Q: The target is outer membrane protein assembly complex subunit YfiO: MPQSVLFFLKNRLAKYELSVAKFYTKRGAYVAVINRVEQMMRDYPDTEATREALVYMENAYKKLGLTQEADKVASLIAANPA

The starting antibody Fv, with heavy (HC) and light (LC) chains each numbered sequentially, is: VH: QVQLQESGAEVMKPGASVKISCKATGYNKFALSIEWMKQRPGGGLEYIGEIKTSKGETYYNEKFKGKATFTADTSSNTAYMQLSSLTSEDSAVYYCARELLAFDYWGQGTTLTVSS VL: DIELTQSPATLSVTPGDSVSLSCRASQSVSQYLHWYQQKSHEPPRLLIKYATIRESGIPSRFSGSGSGTDFTLSINSVETEDFGMYFCGQNYNKLKTFGGGTKLEIK

Backbone model:
Amino acid sequence: MPQSVLFFLKNRLAKYELSVAKFYTKRGAYVAVINRVEQMMRDYPDTEATREALVYMENAYKKLGLTQEADKVASLIAANPA
Amino acid sequence: QVQLQESGAEVMKPGASVKISCKATGYNKFALSIEWMKQRPGGGLEYIGEIKTSKGETYYNEKFKGKATFTADTSSNTAYMQLSSLTSEDSAVYYCARELLAFDYWGQGTTLTVSS
Amino acid sequence: DIELTQSPATLSVTPGDSVSLSCRASQSVSQYLHWYQQKSHEPPRLLIKYATIRESGIPSRFSGSGSGTDFTLSINSVETEDFGMYFCGQNYNKLKTFGGGTKLEIK
């Protein structure tokens, strides 16, 4: 499979997962947000959707009172700018 | 899908040194450290320390300073732990693990036997 | 060092029983306590992270509770595949530590 096609497919899959994380955020299902974004970090680490999803993950950790993990995610966001 | 492959079992004599490898099968920019644990037969897990694979920064549990030395080769995605001045107390299974935000990937373990 | 004390050392049960495993920390680790399962000749597998959050792919019969110093792993209706060792581990501070383990064995 050509690399450009593979990258396109990964970006499409990651965008779908981002929409799911946004849906769970709106419902207050923060554990589901964390688990979805962790999967994105494992499977689609080099996509823009995953970079955006880190914002939702940080918020989810804050809402769960996991402030040290929220700070770690904030550092990851800073290290991976747009 | 990241996997960690450790080097094979070792049988060593007291006083020797051994180098255990931990190879990641894929790069992930969010999984920045390799951590090392020791497990004696019938015992629990002991944390040895970590190496940040991109910068080479290390942290050692004080108990293992002078015993363990970490290095990494980023071009091959491989971390190494050298154990020096081996004694029978070093006989154990040694695990490497990657930590995304918790210990979610572990190597298969390297059994080290130190005997006369 | 933050010491984690697991109890009991051994639980002998019949498949279908429900059990609880205890982990007590010598000082608060907040929610930074994780549970691992280890079967013979296998590396540990993460079950529960941050005291209460089930890792993806872990069956719903596993649950975690507690914060601070007292933590519990619960297994509702133990299955034959669940027998093995269970460890708690903390990453509250840089020096990570683990409990001594609880062996879950068939009665």
């Amino acid at each position: 499979m050509p690399q450009s096609v593979l990258f396109f497919l990964k970006n499409r899959l990651a965008k779908y997962e981002l929409s799911v994380a946004k849906f769970y955020t709106k419902r207050g299902a923060y554990v589901a947000v964390i688990n979805r974004v962790e999967q994105m970090m494992r499977d689609y680490p080099d996509t823009e959707a995953t970079r955006e999803a880190l914002v939702y993950m940080e918020n989810a950790y804050k809402k769960l009172g996991l402030t040290q993990e929220a700070d770690k995610v904030a550092s990851l966001i800073a290290a991976n700018p747009a | 899908q990241v996997q960690l492959q450790e080097s094979g079992a070792e049988v060593m004599k007291p006083g020797a040194s051994v180098k255990i490898s931990c190879k990641a099968t894929g790069y992930n920019k969010f999984a920045l450290s390799i951590e090392w644990m020791k497990q004696r037969p019938g015992g629990g897990l002991e944390y040895i320390g970590e190496i940040k694979t991109s910068k080479g920064e290390t942290y050692y549990n004080e108990k293992f300073k002078g015993k363990a030395t970490f290095t990494a080769d980023t071009s091959s995605n491989t971390a190494y732990m050298q154990l020096s001045s081996l004694t029978s107390e070093d006989s154990a299974v040694y695990y490497c693990a990657r930590e995304l935000l918790a210990f979610d990937y572990w190597g298969q373990g390297t059994t080290l036997t130190v005997s006369s | 060092d933050i010491e984690l004390t697991q109890s009991p050392a051994t639980l002998s049960v019949t498949p279908g029983d429900s059990v609880s495993l205890s982990c007590r920390a010598s000082q608060s680790v907040s929610q930074y306590l994780h549970w691992y399962q280890q079967k013979s000749h296998e590396p540990p597998r993460l079950l529960i992270k941050y005291a209460t959050i089930r890792e993806s792919g872990i069956p719903s019969r596993f649950s975690g509770s507690g914060s601070g110093t007292d933590f519990t792993l619960s297994i509702n209706s133990v299955e034959t595949e669940d027998f093995g060792m269970y460890f708690c581990g903390q990453n509250y501070n840089k020096l990570k530590t683990f409990g001594g383990g609880t062996k879950l064995e068939i009665k």

A: Every structure and outcome here reflects a prediction, not a laboratory measurement.

Q: The first round is LC Glu55Gln/Ser56His. LC Glu55 salt-bridges target Arg42 but sits near target Glu38, while LC Ser56 has no steady contact. Should this bind worse than the start?

A: No, it is predicted to bind better and becomes the running best. LC Gln55 only grazes Glu38, and LC His56 packs and hydrogen-bonds with Arg42. The pair probably relieves charge repulsion while keeping Arg42 partnered.

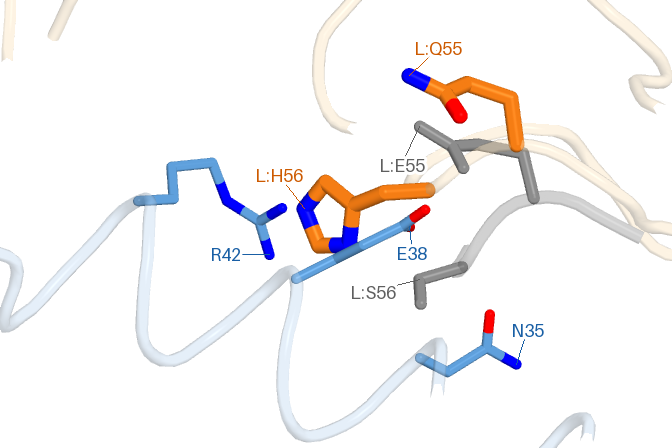
LC Glu55Gln/Ser56His near target Glu38 and Arg42, with old side chains gray, new ones orange and target residues blue. Only one of the repeated predictions is pictured each time, with dashes for its possible hydrogen bonds; the text goes by what most predictions agree on, which may be fewer bonds.

Q: HC Phe30 lies against target Met41, Pro45, Thr50 and Leu76. LC Tyr32 contacts target Leu66, Gln68 and Glu69 and hydrogen-bonds to nearby backbone. Does HC Phe30Tyr/LC Tyr32Lys impair binding?

A: Yes, predicted binding is impaired. HC Tyr30 keeps similar packing. LC Lys32 bonds to Gln68 and Glu69 but gives up Leu66 and the backbone bonds, which may matter more.

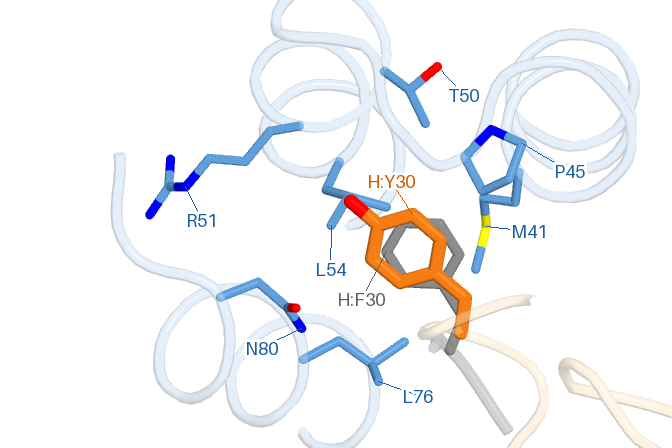
HC Phe30Tyr among target Met41, Pro45, Thr50 and Leu54.

Q: Is LC Tyr32Ser/Tyr92Asn expected to enhance or reduce affinity? It replaces that same tyrosine and LC Tyr92, whose backbone hydrogen-bonds to target Gln68.

A: It is expected to reduce it. LC Ser32 merely brushes target Glu69, and LC Asn92 scarcely reaches Gln68. The smaller side chains seem unable to cover this surface.

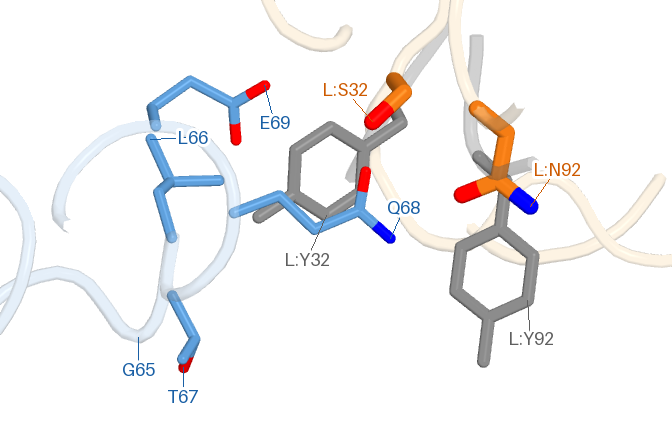
LC Tyr32Ser/Tyr92Asn beside target Leu66, Gln68 and Glu69.

Q: HC Asn28 hydrogen-bonds to the target's Met41 backbone, and HC Phe103 rests on Met41 and Arg42. Will HC Asn28Lys/Phe103Met engage the target more strongly?

A: No, less strongly in the prediction. HC Lys28 lies against target Asp46 instead, and HC Met103 finds no steady partner. Losing either the backbone bond or the aromatic packing could be responsible.

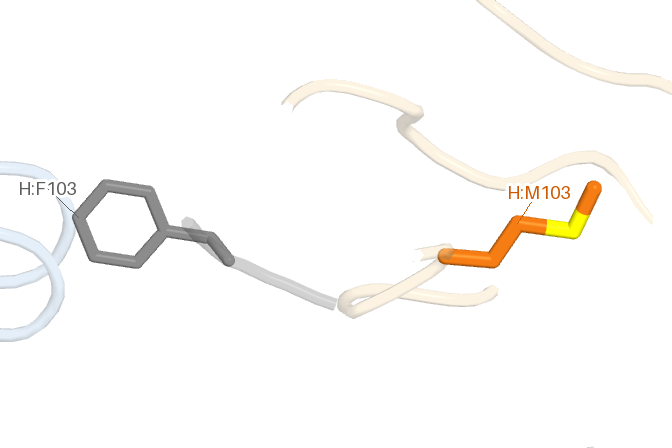
HC Phe103Met, with the old binder laid onto the new pose.

Q: Should HC Asn28His/HC Tyr105Val/LC Tyr50Phe bind worse than the running best? Besides that asparagine, it replaces HC Tyr105, which grazes target Arg42, and LC Tyr50, which contacts target Leu66 and hydrogen-bonds to Glu69.

A: Yes, it is predicted to be far worse. No reliable pose emerges, so contacts cannot explain why, though phenylalanine lacks the hydroxyl for that hydrogen bond.

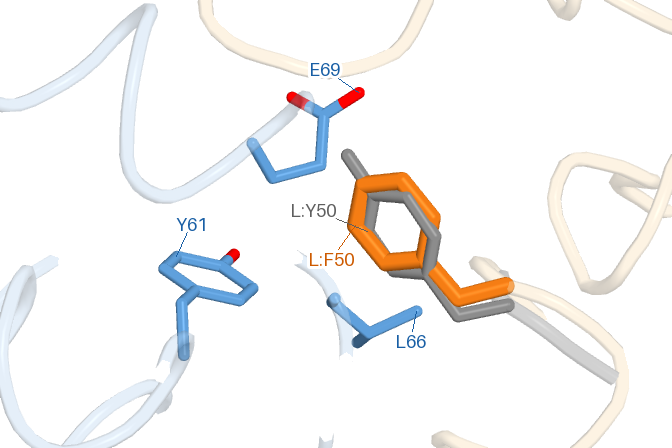
LC Tyr50Phe with target Tyr61, Leu66 and Glu69.

Q: Does LC Tyr32Asp/Asn91Tyr impair binding? LC Tyr32 covers the target's Leu66 to Glu69 stretch, while LC Asn91 skims Gln68, Glu69 and Lys72.

A: Yes, modelled binding weakens. LC Asp32 puts a negative charge beside Glu69, probably adding repulsion to the lost packing. LC Tyr91 hardly reaches Lys72.

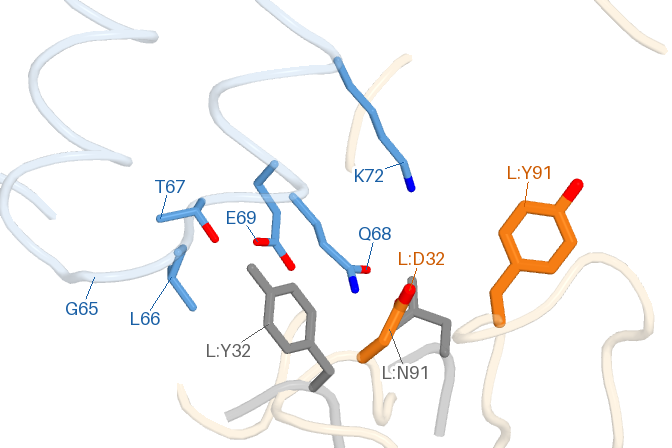
LC Tyr32Asp/Asn91Tyr near target Glu69 and Lys72.

Q: HC Asn28 and Phe30 both hold target Met41, and HC Leu100 brushes target Leu76. Is HC Asn28Ser/Phe30Ile/Leu100Val expected to raise or lower affinity?

A: It is expected to lower it greatly. Neither HC Ser28 nor Ile30 keeps a steady contact, and HC Val100 only skims target Glu69 and Lys72. The first heavy-chain loop apparently loses its anchor.

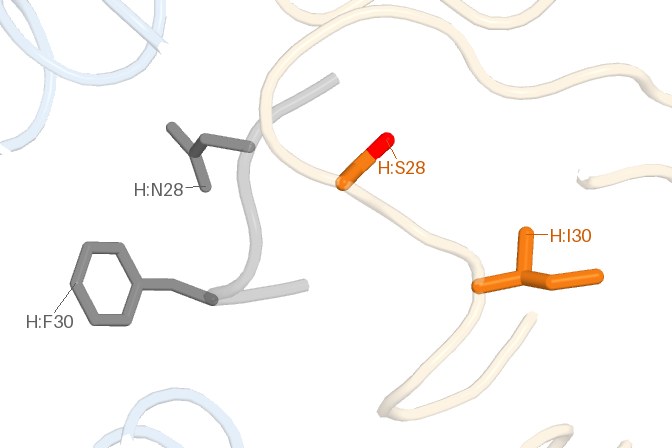
HC Asn28Ser/Phe30Ile, with the old binder laid onto the new pose.

Q: Will LC Ser30Glu/Asn91Ser/Tyr92Trp engage more strongly? LC Ser30 has no steady contact, LC Asn91 only light ones, and LC Tyr92 its backbone bond to target Gln68.

A: Yes, predicted binding strengthens, making this the running best. LC Trp92 keeps that bond and adds packing against Gln68, while LC Glu30 and Ser91 make only glancing contacts. The larger ring plausibly helps, although it is not tested alone.

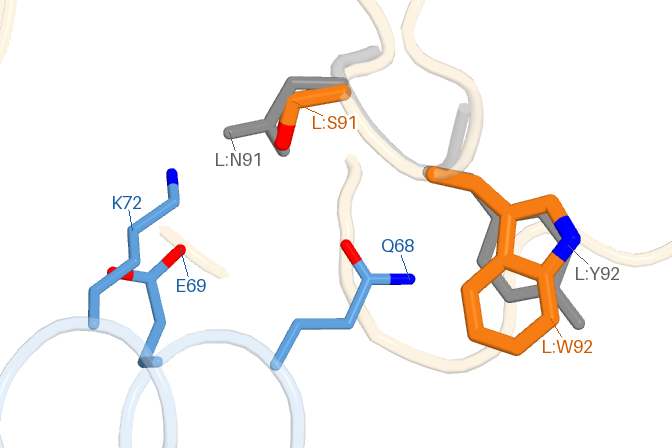
LC Asn91Ser/Tyr92Trp beside target Gln68, Glu69 and Lys72.

Q: HC Leu101 nestles against target Met57, Lys72 and Val73, LC Tyr32 still covers Leu66 and Gln68, and LC Lys49 salt-bridges target Glu38. Should HC Leu101Tyr/LC Tyr32Asp/LC Lys49Tyr bind worse?

A: Yes, far worse by prediction. Without a trustworthy pose the cause is uncertain, but the changes remove both a charge partner and a well-packed ring.

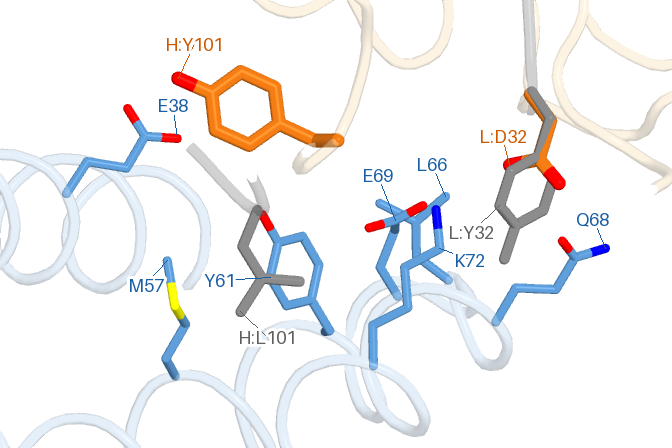
HC Leu101Tyr/LC Tyr32Asp laid onto the earlier pose, near target Met57, Leu66 and Glu69.

Q: Does HC Ala31Leu/Glu99Asp/Leu101Pro impair binding? Along with that leucine, it replaces HC Ala31, which has no steady contact, and HC Glu99, which pairs with target Lys72 near Glu69.

A: No, predicted binding is about the same, and the running best stays. HC Asp99 keeps the salt bridge, while HC Leu31 and Pro101 touch only lightly. New packing by HC Leu32 on target Ser75, and by HC Leu100 on Lys72 and Leu76, may compensate.

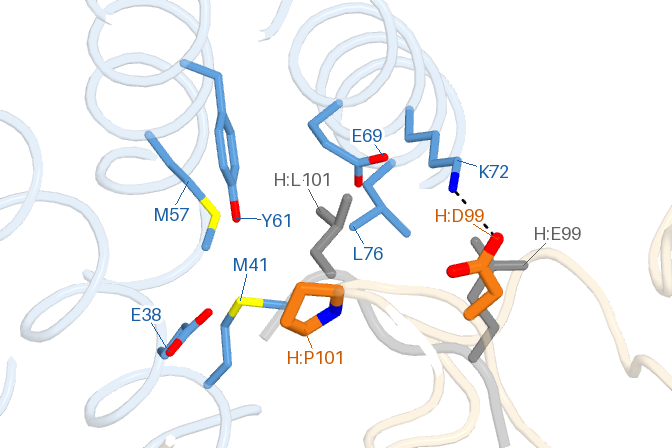
HC Glu99Asp/Leu101Pro near target Met57, Glu69 and Lys72.

Q: HC Tyr27 grazes target Pro45 and Asp46, and HC Phe30 now contacts target Met41, Pro45, Thr50, Leu54, Leu76 and Asn80. Is HC Tyr27Pro/Phe30Leu expected to enhance or reduce affinity?

A: It is expected to reduce it. HC Pro27 settles against Pro45, but HC Leu30 misses Thr50, Leu54 and Asn80, suggesting leucine underfills the site.

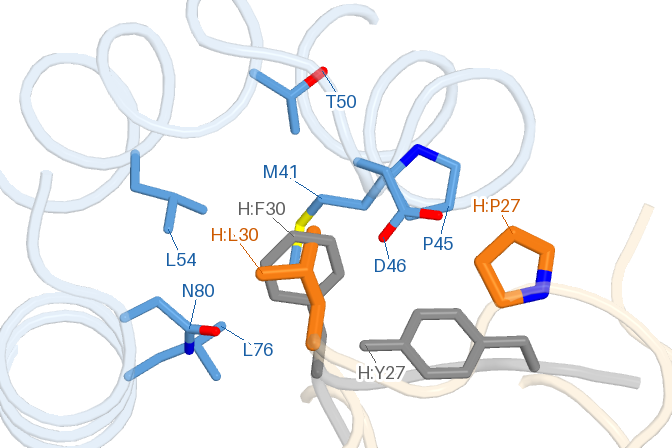
HC Tyr27Pro/Phe30Leu among target Met41, Pro45 and Leu76.

Q: Will HC Lys29Leu/HC Phe30Trp/LC Lys49Arg engage more strongly? HC Phe30 fills that site, HC Lys29 salt-bridges target Asp46, and LC Lys49 pairs with target Glu38.

A: No, far less strongly as modelled. HC Trp30 packs widely but loses target Met41, and HC Leu29 loses the salt bridge. LC Arg49 keeps its pairing and bonds to target Asn35, so the heavy-chain changes seem likelier causes.

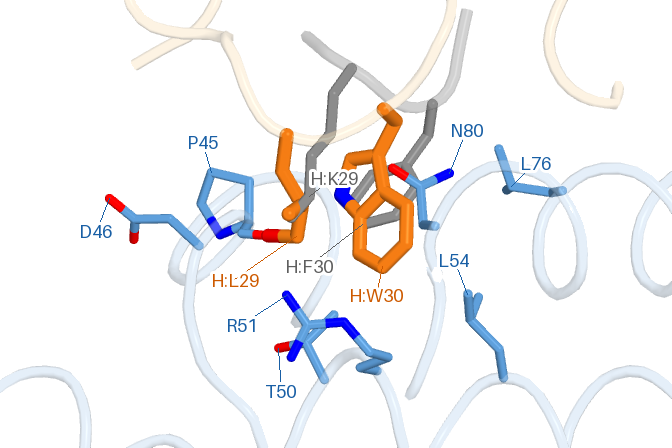
HC Lys29Leu/Phe30Trp near target Pro45, Asp46 and Arg51.

Q: Should HC Tyr27Ala/LC Tyr32Phe bind worse? The first tyrosine only brushes target Pro45 and Asp46, while the second bonds to the target backbone at Thr67 and Gln68.

A: Yes, the prediction is far worse. HC Ala27 has no steady contact. LC Phe32 rests on Gln68 and Glu69 but loses Leu66 and both backbone bonds, suggesting that the hydroxyl matters as well as the ring.

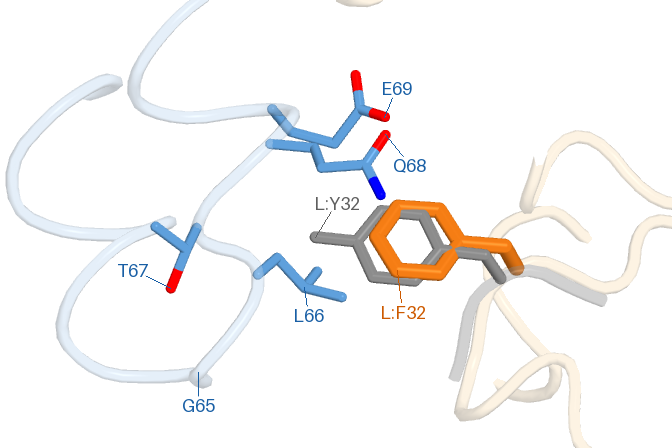
LC Tyr32Phe beside target Leu66, Thr67 and Gln68.

Q: Does HC Phe30Ile/Phe103Leu impair binding? HC Phe30 sits in the target's Met41 site, while HC Phe103 now lacks steady contact.

A: Yes, predicted binding is severely impaired, and no dependable pose is available to explain it. Both designs with HC Ile30 fare badly, so this branched side chain may substitute poorly for a flat ring.

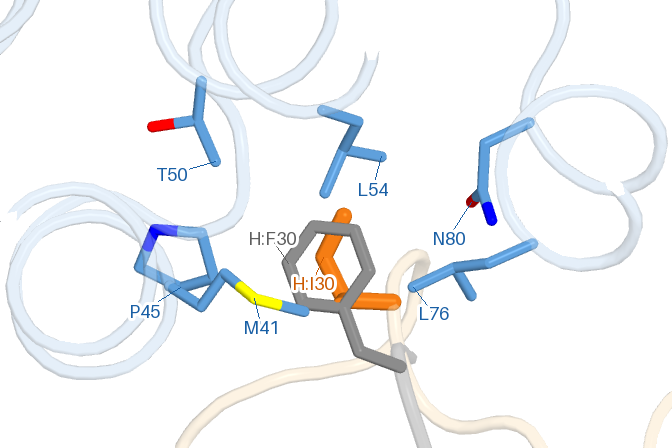
HC Phe30Ile with target Met41, Pro45 and Leu76.

Q: Is HC Phe30Arg/Leu101Ile expected to raise or lower affinity? The old residues pack around target Met41 and Met57, respectively.

A: It is expected to lower it sharply. The pose shifts, with HC Arg30 reaching target Asp46 and Asn80, and HC Ile101 lying on Met57 and Tyr61. A charged side chain probably suits the largely nonpolar Met41 site poorly.

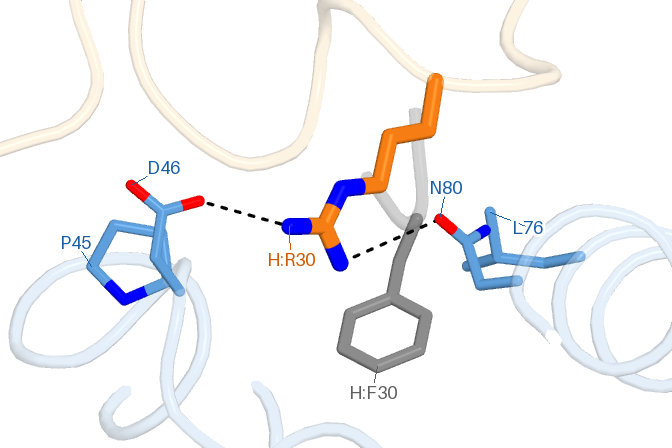
HC Phe30Arg near target Asp46 and Asn80, with the old binder laid onto the new pose.

Q: Will HC Tyr27Lys/Phe30Tyr engage more strongly? HC Tyr27 skims target Pro45 and Asp46, beside the site HC Phe30 fills.

A: Yes, it is predicted to, and it becomes the running best. HC Tyr30 keeps all the ring's packing partners, HC Lys27 has no steady contact, and HC Asn28 regains its bond to target Met41, though HC Lys29 loses its salt bridge. The loop may sit better, but neither change is isolated. This also points to LC Lys32 as the likelier problem in the second round.

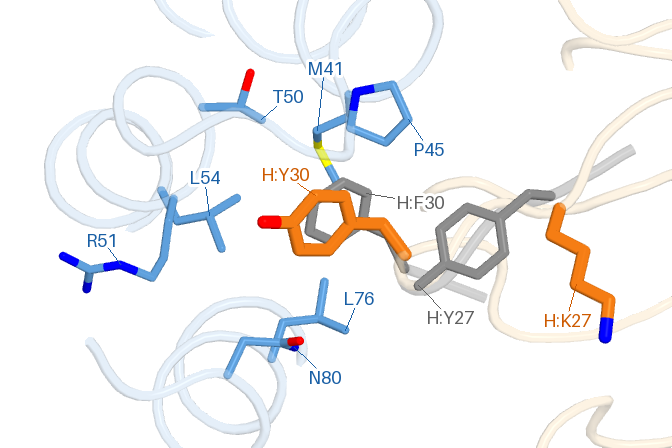
HC Tyr27Lys/Phe30Tyr with target Met41, Pro45, Leu54 and Leu76.

Q: Which design is best overall?

A: It carries HC Tyr27Lys/Phe30Tyr and LC Ser30Glu/Glu55Gln/Ser56His/Asn91Ser/Tyr92Trp, and is predicted to bind far better than the start, with a confidently modelled interface: VH: QVQLQESGAEVMKPGASVKISCKATGKNKYALSIEWMKQRPGGGLEYIGEIKTSKGETYYNEKFKGKATFTADTSSNTAYMQLSSLTSEDSAVYYCARELLAFDYWGQGTTLTVSS VL: DIELTQSPATLSVTPGDSVSLSCRASQSVEQYLHWYQQKSHEPPRLLIKYATIRQHGIPSRFSGSGSGTDFTLSINSVETEDFGMYFCGQSWNKLKTFGGGTKLEIK

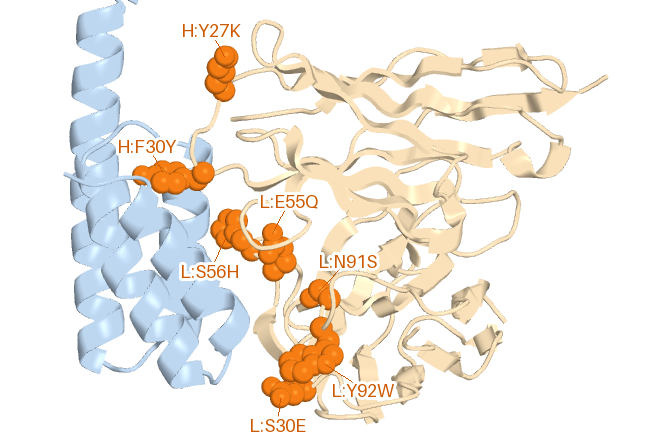
The final complex, with the target pale blue, the binder pale orange and changed side chains as orange spheres.

Q: What does this target want from a binder?

A: The predictions favor two aromatic anchors: tyrosine or phenylalanine at HC 30, against target Met41, Pro45 and Leu76, and tyrosine at LC 32, bonding to the target's Thr67 and Gln68 backbone. Around them, HC Asn28 bonds to Met41, LC Tyr50 bonds to Glu69, and LC Trp92 covers Gln68. HC Leu101 adds nonpolar packing, though neighbors may cover its loss.

They also favor matched charges: an acid at HC 99 for target Lys72, and a base at LC 49 with a neutral LC 55 near target Glu38. They disfavor aliphatic, charged or oversized residues at HC 30, and every replacement tried at LC 32. Since all changes come in groups, these single-position preferences remain inferences.